Target, an Hcp family type VI secretion system effector from Pantoea: MNALYLQISHINGSSQDEQHTGWLDVMDYHWGGQRDKRFGGTVNFRNLRVNTMLDQATPPLVLYAANGNPLSKVVLAACKAGGVQQEFYRITLEGARVVAFSLDETSEGTLAEYEFEADCFKIQYWDQRPDGGRAAEVRAGWNVKNNVSVF

Starting design, a 64-residue minibinder: MDFEDLTEEDQKRVQEMFEKAPKAVQRIVKRNHKDVKGDKERPYRAFLVLARYYAIVDRRLGRR

Co-folded model of the target and the binder:
Amino acid sequence: MNALYLQISHINGSSQDEQHTGWLDVMDYHWGGQRDKRFGGTVNFRNLRVNTMLDQATPPLVLYAANGNPLSKVVLAACKAGGVQQEFYRITLEGARVVAFSLDETSEGTLAEYEFEADCFKIQYWDQRPDGGRAAEVRAGWNVKNNVSVF
Amino acid sequence: MDFEDLTEEDQKRVQEMFEKAPKAVQRIVKRNHKDVKGDKERPYRAFLVLARYYAIVDRRLGRR
Repeated sequence: MNALYLQISHINGSSQDEQHTGWLDVMDYHWGGQRDKRFGGTVNFRNLRVNTMLDQATPPLVLYAANGNPLSKVVLAACKAGGVQQEFYRITLEGARVVAFSLDETSEGTLAEYEFEADCFKIQYWDQRPDGGRAAEVRAGWNVKNNVSVF
Repeated sequence: MDFEDLTEEDQKRVQEMFEKAPKAVQRIVKRNHKDVKGDKERPYRAFLVLARYYAIVDRRLGRR
């Protein structure tokens, strides 16, 4: 089972993972894009939606949603299960904003949801080598405002 | 553990776990995976969400 973590520039979460200390622990996420043929075939990138538990990142994220201030970077990292948390892909948002949040109370605690919009979306991937290390990186990125590749 | 390693019986147990999961977790799965086709895919996604949820809860309670 893969573990998920979220890093947000200048905002500390409560993760105690040795490789992701101060990140947010993530239960699930949703991201995607689709080409809209009705308007010349451009790609419509969805907001990144993440589901977390209430933690020390929650108050500052609510403040960023309220004031509209930019976040320079938001990173979602996925790690393979095991003793050593080895990342095998990342989704990176640059020039990001918090565009939605919600809190839901449960018997085990308060769940949080955040949505991020961004100027640039980047994705990185690594195959796992037989010894458990990472193979060479494959990457792609897109600047939505300028409609050009980046990386 | 990968989903492909689950037997038909274990896949059925995952469906039963989803139906008993907290409503907030069920909403997360339905919201994030609403367009997933196939009767078994959504329950497997729920299993992954639940596993991460309980892992996070256990760490916060110091059970790890």

The site lay across the target's strands and adjoining loops. It combined a hydrophobic patch (Met1, Leu4, Met27, Met53 and Leu111) with polar, often acidic residues, including Asp25, Asp28, Arg49, Asn51 and Glu113. The binder met it with its second and third helices.

All structures and outcomes here were computed, not measured in a laboratory. At each step, mutations were made in the best design so far, the incumbent.

## Step 1: Leu48

Tyrosine in place of Leu48 yielded a binder predicted to grip the target far less firmly than the incumbent. This third-helix leucine had only grazed the target's Met1, yet the variant could not be placed reliably. So light a contact did not explain so large a loss.

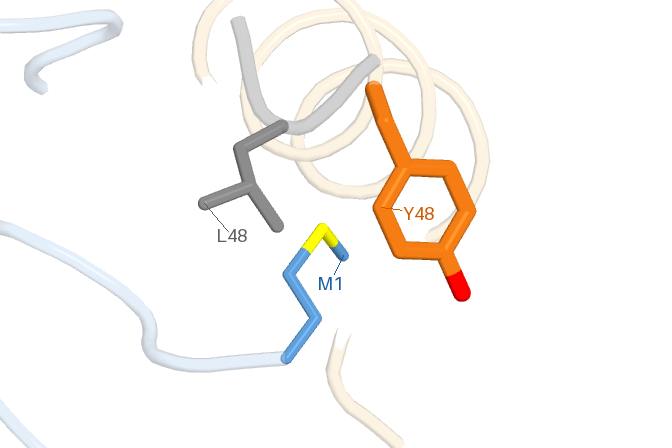
Tyrosine (orange) in place of Leu48 (gray) near target Met1 (blue), with the variant laid onto the earlier pose. The close-ups each come from a single predicted structure, whose polar contacts are dashed; the description keeps to bonds found in a majority of the models.

## Step 2: Val49 and Ile56

With isoleucine in place of Val49 and phenylalanine in place of Ile56, the modelled complex was far less stable. In the third helix, Val49 had rested against target Asp28, and Ile56 against target Asp25, Met27 and Met53. No dependable binding mode remained. Both mutations added bulk at packed positions, so either may have crowded the interface.

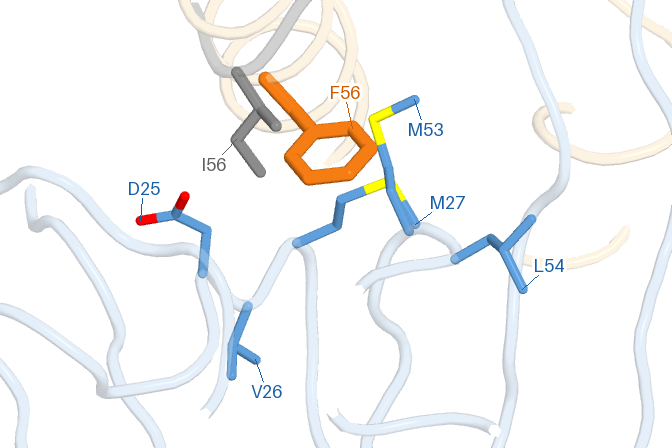
Phenylalanine in place of Ile56, overlaid on the earlier pose, with target Asp25, Met27 and Met53.

## Step 3: Val25 and Asn32

Upon putting threonine in place of Val25 and arginine in place of Asn32, both in the second helix, the complex was predicted to form far less readily. Val25 had merely brushed target Leu111, whereas Asn32 had hydrogen-bonded to target Asp28, Arg49 and Asn51. The variant had no trustworthy placement. A long cation beside the target's Arg49 seemed the likelier culprit, though it was not tested alone.

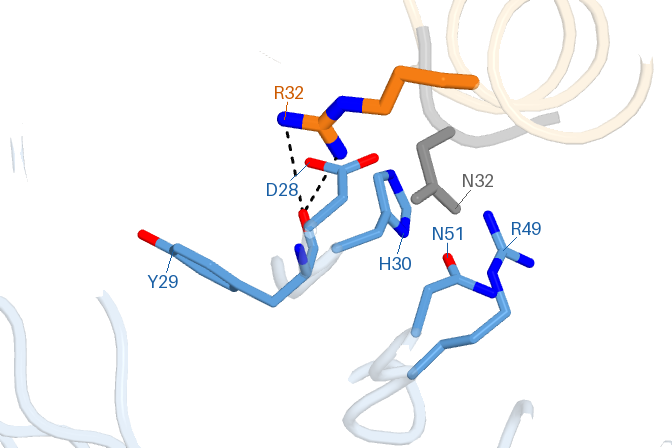
Arginine in place of Asn32, with target Asp28, His30, Arg49 and Asn51.

## Step 4: Ile28 and Tyr53

The variant with serine in place of Ile28 and glutamine in place of Tyr53 greatly underperformed the incumbent in predicted binding. Ile28, in the second helix, had lain against target Asp28 and Asn51; Tyr53, in the third, had covered target Met27, Met53, Glu108 and Leu111. Smaller polar side chains probably gave up hydrophobic packing, but the model was too uncertain to show it.

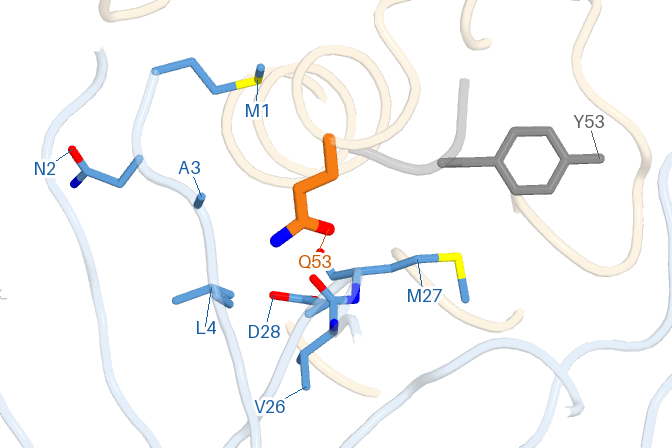
Glutamine in place of Tyr53, overlaid on the earlier pose, with target Met1, Leu4, Met27 and Asp28.

## Step 5: Val49 and Arg52

Set against the incumbent, the variant with phenylalanine in place of Val49 and leucine in place of Arg52 was predicted to bind far more weakly, and its position on the target was unresolved. Along the third helix, Val49 had touched target Asp28, while Arg52 had stretched across target Met1, Leu4 and Met27 and hydrogen-bonded to the backbone of Asn2 and Met27. Crowding by phenylalanine and the loss of arginine's bonds were both plausible causes.

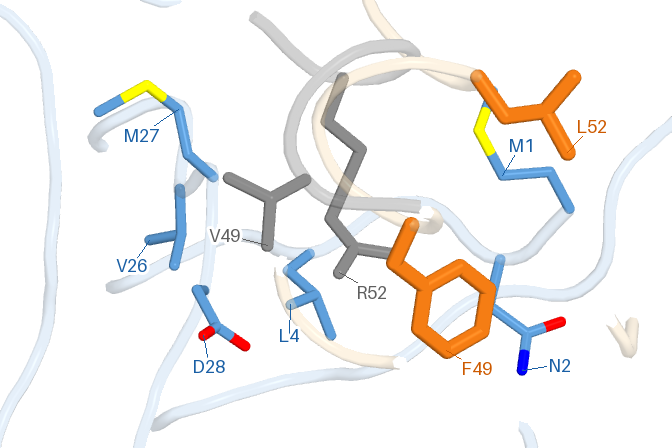
Leucine in place of Arg52 and phenylalanine in place of Val49, overlaid on the earlier pose, with target Met1, Met27 and Asp28.

## Step 6: Binder Met1 and Ile28

Arginine in place of the binder's Met1 and threonine in place of Ile28 yielded a design expected to grip far less firmly than the incumbent. No convincing arrangement emerged. The terminal methionine had made no lasting contact, so suspicion fell, without proof, on disturbing Ile28's packing against target Asp28 and Asn51.

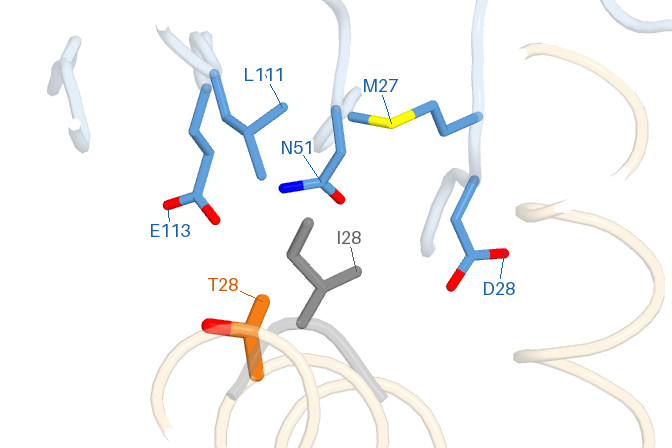
Threonine in place of Ile28, overlaid on the earlier pose, with target Asp28, Asn51 and Leu111.

## Step 7: Ala24 and Arg59

Following the introduction of tyrosine in place of both Ala24 and Arg59, the computed complex was far less stable, with no reliable geometry. Ala24, in the second helix, had skimmed target Asp104, Thr106 and Leu111, perhaps leaving no room for a ring. Arg59, in the third, had formed a salt bridge with target Asp25, which neutral tyrosine could not replace. Either change could have been responsible.

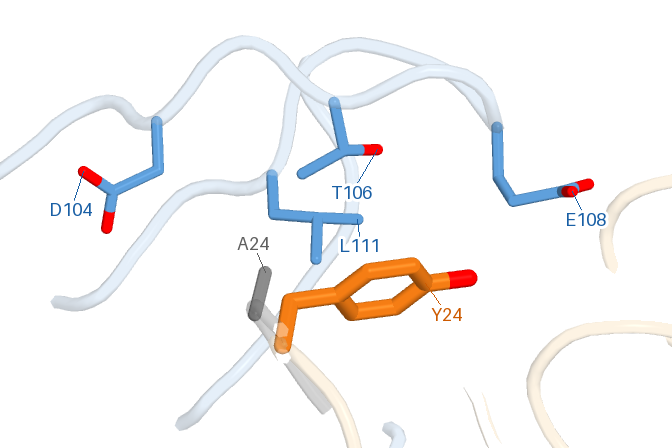
Tyrosine in place of Ala24, with target Asp104, Thr106, Glu108 and Leu111.

## Step 8: Arg31 and Val49

With glutamine in place of Arg31 and aspartate in place of Val49, the complex was predicted to form far less readily, and its structure was uncertain. Arg31, in the second helix, had salt-bridged target Glu113 and Glu115 despite lying against the target's like-charged Arg49. Glutamine removed both attraction and repulsion, while aspartate would have put an acid against target Asp28. Electrostatics at either position may have been to blame.

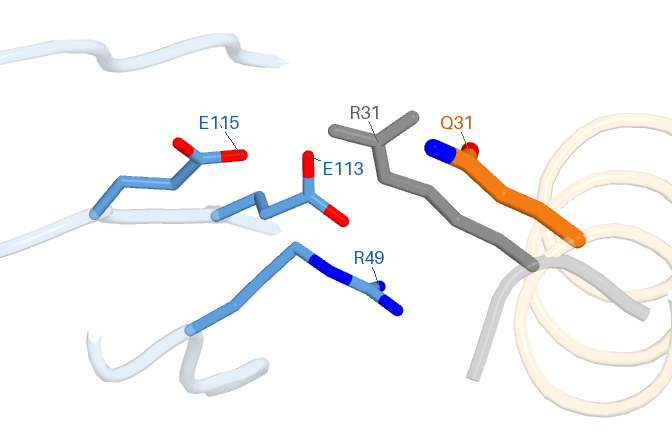
Glutamine in place of Arg31, with target Arg49, Glu113 and Glu115.

## Step 9: Arg52

The variant with only leucine in place of Arg52 fell far short of the incumbent in predicted binding. This mutation from step 5 was thus enough by itself to lose a well-defined complex. Leucine could offer hydrophobic surface but no side-chain hydrogen bonds to the backbone of target Asn2 and Met27, suggesting that arginine's reach and polar tip mattered.

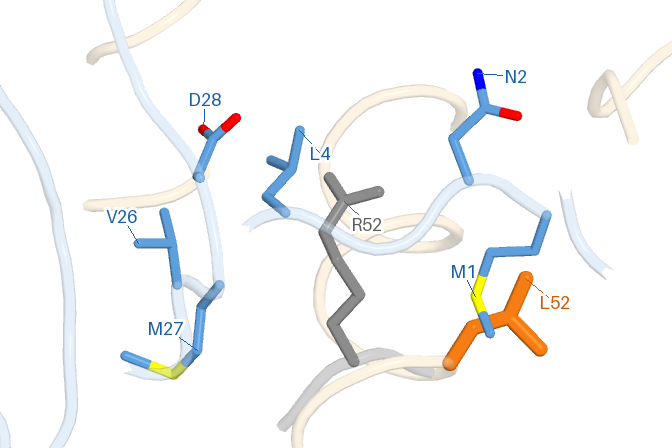
Leucine in place of Arg52, overlaid on the earlier pose, with target Met1, Asn2, Leu4 and Met27.

## Step 10: Ala51

The variant with histidine in place of Ala51 and the incumbent were predicted to bind about equally. Both side chains leaned from the third helix onto the target's Met1, so the ring apparently fitted without adding anything useful. The starting design remained the incumbent.

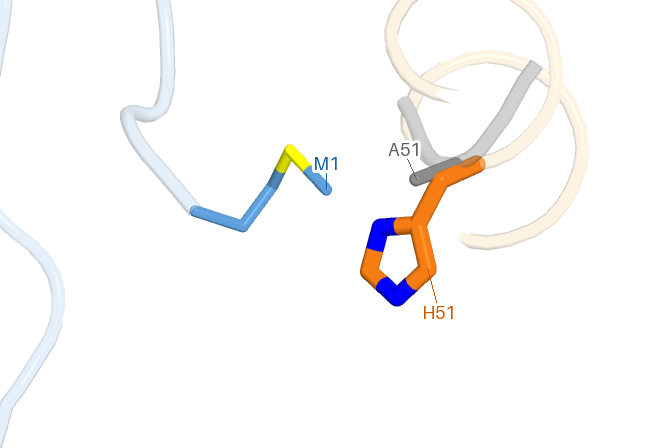
Histidine in place of Ala51, with target Met1.

## Step 11: Pro43

Tryptophan in place of Pro43 yielded a binder predicted to grip far more firmly, and it became the incumbent. Neither residue kept in contact with the target. Elsewhere, binder Val25 settled onto target Leu111, while binder Ile28 left target Asp28, Tyr53 left target Glu108, and Asn32 lost a backbone hydrogen bond with target His30. These shifts did not explain the gain; replacing a proline in the third helix may have acted through the binder's own fold.

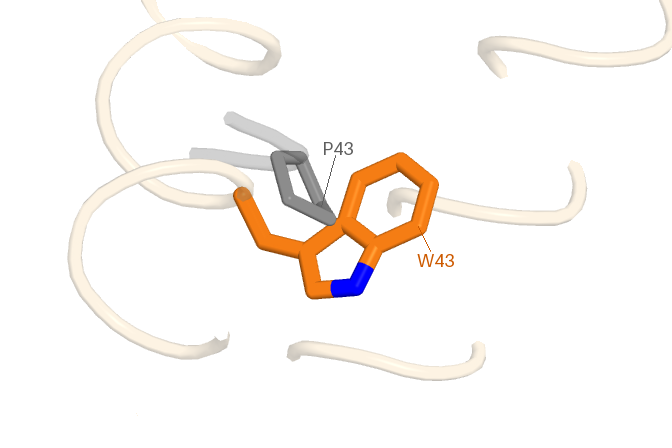
Tryptophan in place of Pro43, with no target residue near enough to draw.

## Step 12: His33 and Phe47

With glutamine in place of His33 and tyrosine in place of Phe47, the modelled complex was less stable than the new incumbent's. His33, in the second helix, had hydrogen-bonded to target Asp28; glutamine made no lasting contact. Neighbouring Asn32 lost its packing against target Asp28 and His30 and its bond to Arg49. Binder Arg31 gained a hydrogen bond to target Asn51, and Tyr47 in the third helix just reached target Met1, but these apparently did not compensate.

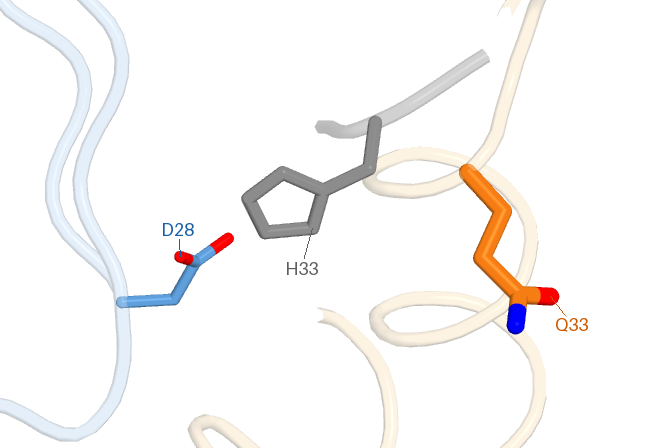
Glutamine in place of His33, with target Asp28.

## Step 13: His33

Upon putting phenylalanine in place of His33, the complex was predicted to form less readily. The hydrogen bond to target Asp28 vanished again, and binder Asn32 lost the same contacts, although Ile28 regained its packing against that aspartate. Similar losses with an amide and an aromatic ring suggested that histidine both engaged the target and helped position its neighbour.

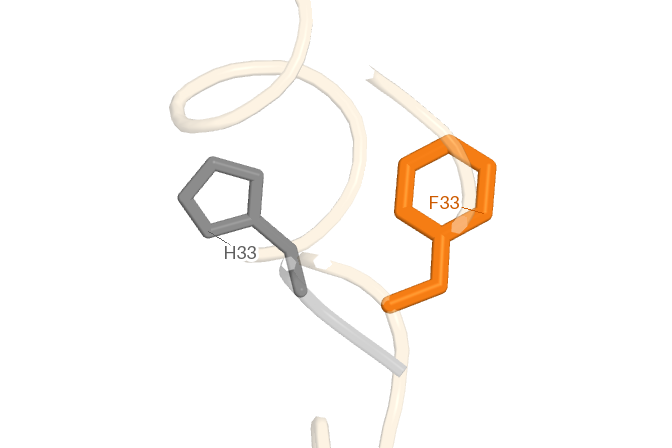
Phenylalanine in place of His33, with the old binder laid onto the new pose and no target residue near enough to draw.

## Step 14: Pro22 and Ile56

The variant with arginine in place of Pro22 and histidine in place of Ile56 greatly underperformed the incumbent in computed binding, with no credible placement. Pro22, in a loop, had rested on target Thr106, and Ile56 on target Asp25, Met27 and Met53. A looser loop or a polar ring against the methionines could each have hurt.

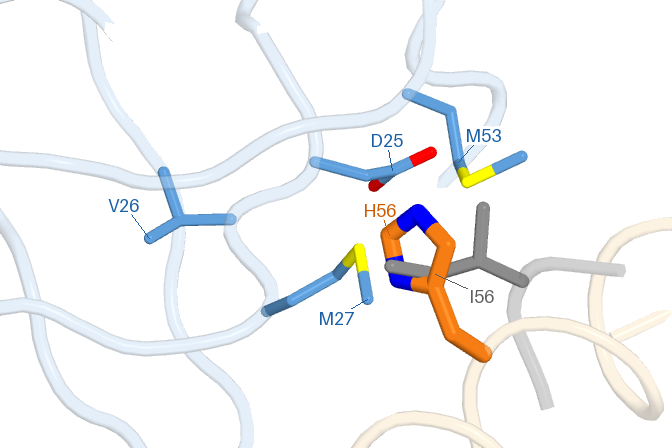
Histidine in place of Ile56, with target Asp25, Val26, Met27 and Met53.

## Step 15: Arg52

Against the incumbent, the variant with alanine in place of Arg52 was predicted to bind far more weakly. Alanine still touched target Met27, but gave up the packing against target Met1 and Leu4, the backbone hydrogen bonds, and a salt bridge that arginine by now made with target Asp28. Binder Val25 and Asn32 also lost packing, consistent with Arg52 anchoring the wider interface.

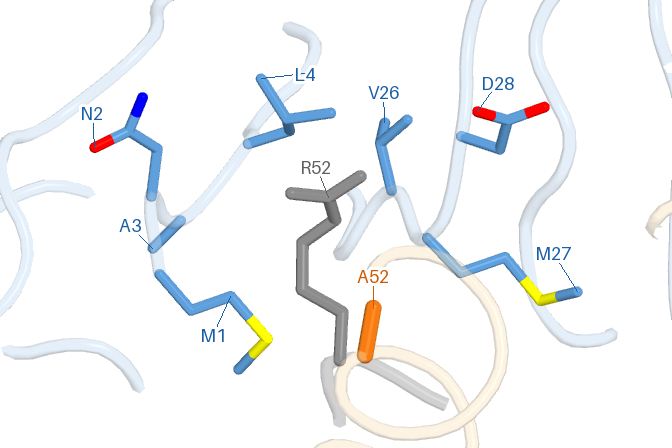
Alanine in place of Arg52, with target Met1, Asn2, Leu4, Met27 and Asp28.

## Step 16: Met17 and Tyr53

Alanine in place of Met17 and phenylalanine in place of Tyr53 yielded a binder expected to grip more firmly, and both joined Trp43 in the incumbent. Phe53 kept tyrosine's contacts with target Met27, Met53 and Leu111 and recovered Glu108, while binder Val25 slipped off target Leu111. Dropping the hydroxyl may have suited this largely hydrophobic patch. Position 17, in the first helix, had no lasting target contact before or after, but an indirect contribution remained possible.

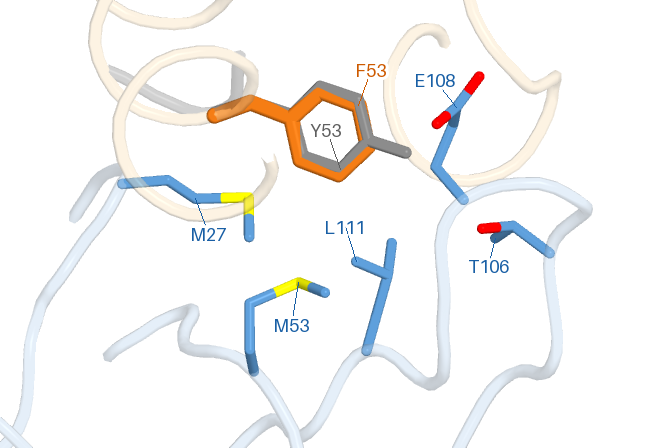
Phenylalanine in place of Tyr53, with target Met27, Met53, Glu108 and Leu111.

## Step 17: Arg63

Following the introduction of alanine in place of Arg63, the computed complex was about equally stable. Neither side chain engaged the target persistently from the binder's tail. Binder Asn32 regained its backbone hydrogen bond with target His30, to no evident benefit, and the mutation was not kept.

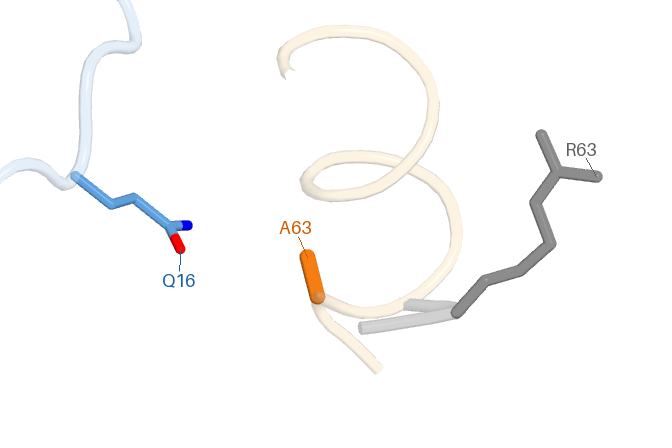
Alanine in place of Arg63, with target Gln16 and the old binder laid onto the new pose.

## Step 18: Arg52 and Ile56

With phenylalanine in place of Arg52 and valine in place of Ile56, the complex was predicted to form far less readily and could not be modelled with confidence. Phenylalanine could supply neither arginine's hydrogen bonds nor its salt bridge, and valine shortened a side chain that had spanned target Asp25, Val26, Met27 and Met53. Earlier steps suggested that losing Arg52 would suffice, leaving valine's effect unknown.

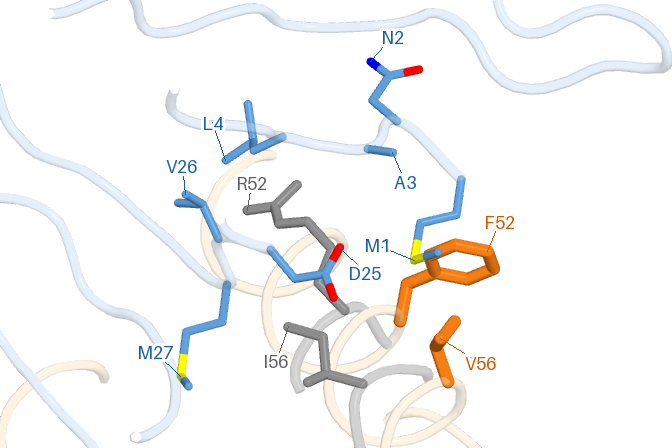
Phenylalanine in place of Arg52 and valine in place of Ile56, overlaid on the earlier pose, with target Met1, Leu4, Asp25 and Met27.

## The resulting design

The best design came from step 16: MDFEDLTEEDQKRVQEAFEKAPKAVQRIVKRNHKDVKGDKERWYRAFLVLARFYAIVDRRLGRR

It carried alanine in place of Met17, tryptophan in place of Pro43 and phenylalanine in place of Tyr53. Its interface was confidently modelled, and its predicted binding was far better than the starting design's.

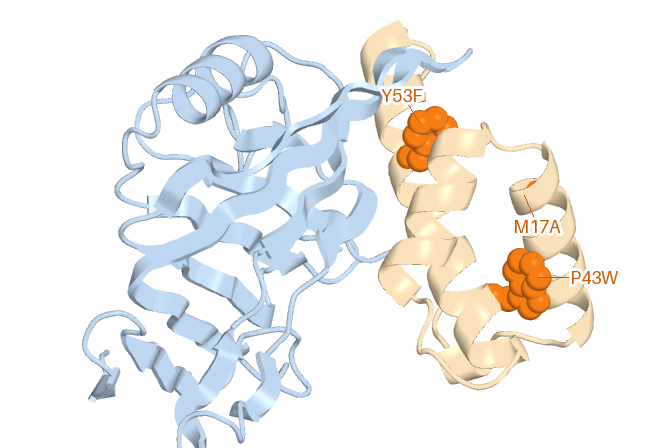
The whole final complex, with the target pale blue, the binder pale orange and the mutated side chains as orange spheres.

Against this target, the predictions most clearly favored arginine at binder position 52, lying across the hydrophobic patch while bonding to the target's backbone and Asp28. Beside it, the best design used Phe53 and Ile56 to cover target Met27 and Met53. On the second helix, the predictions favored His33 for bonding to target Asp28, accompanied by a compact polar Asn32, a hydrophobic Ile28, and Arg31 paired with target Glu113. Of these positions, only 52 and 33 were tested alone. Away from the interface, tryptophan was strongly preferred to proline at binder position 43.

The predictions argued against replacing the binder's Arg52 or His33, and against tyrosine at position 48. More tentatively, because the mutations came in pairs, they disfavored small polar residues at 28, arginine at 32, added bulk or negative charge at 49, and rings at 56.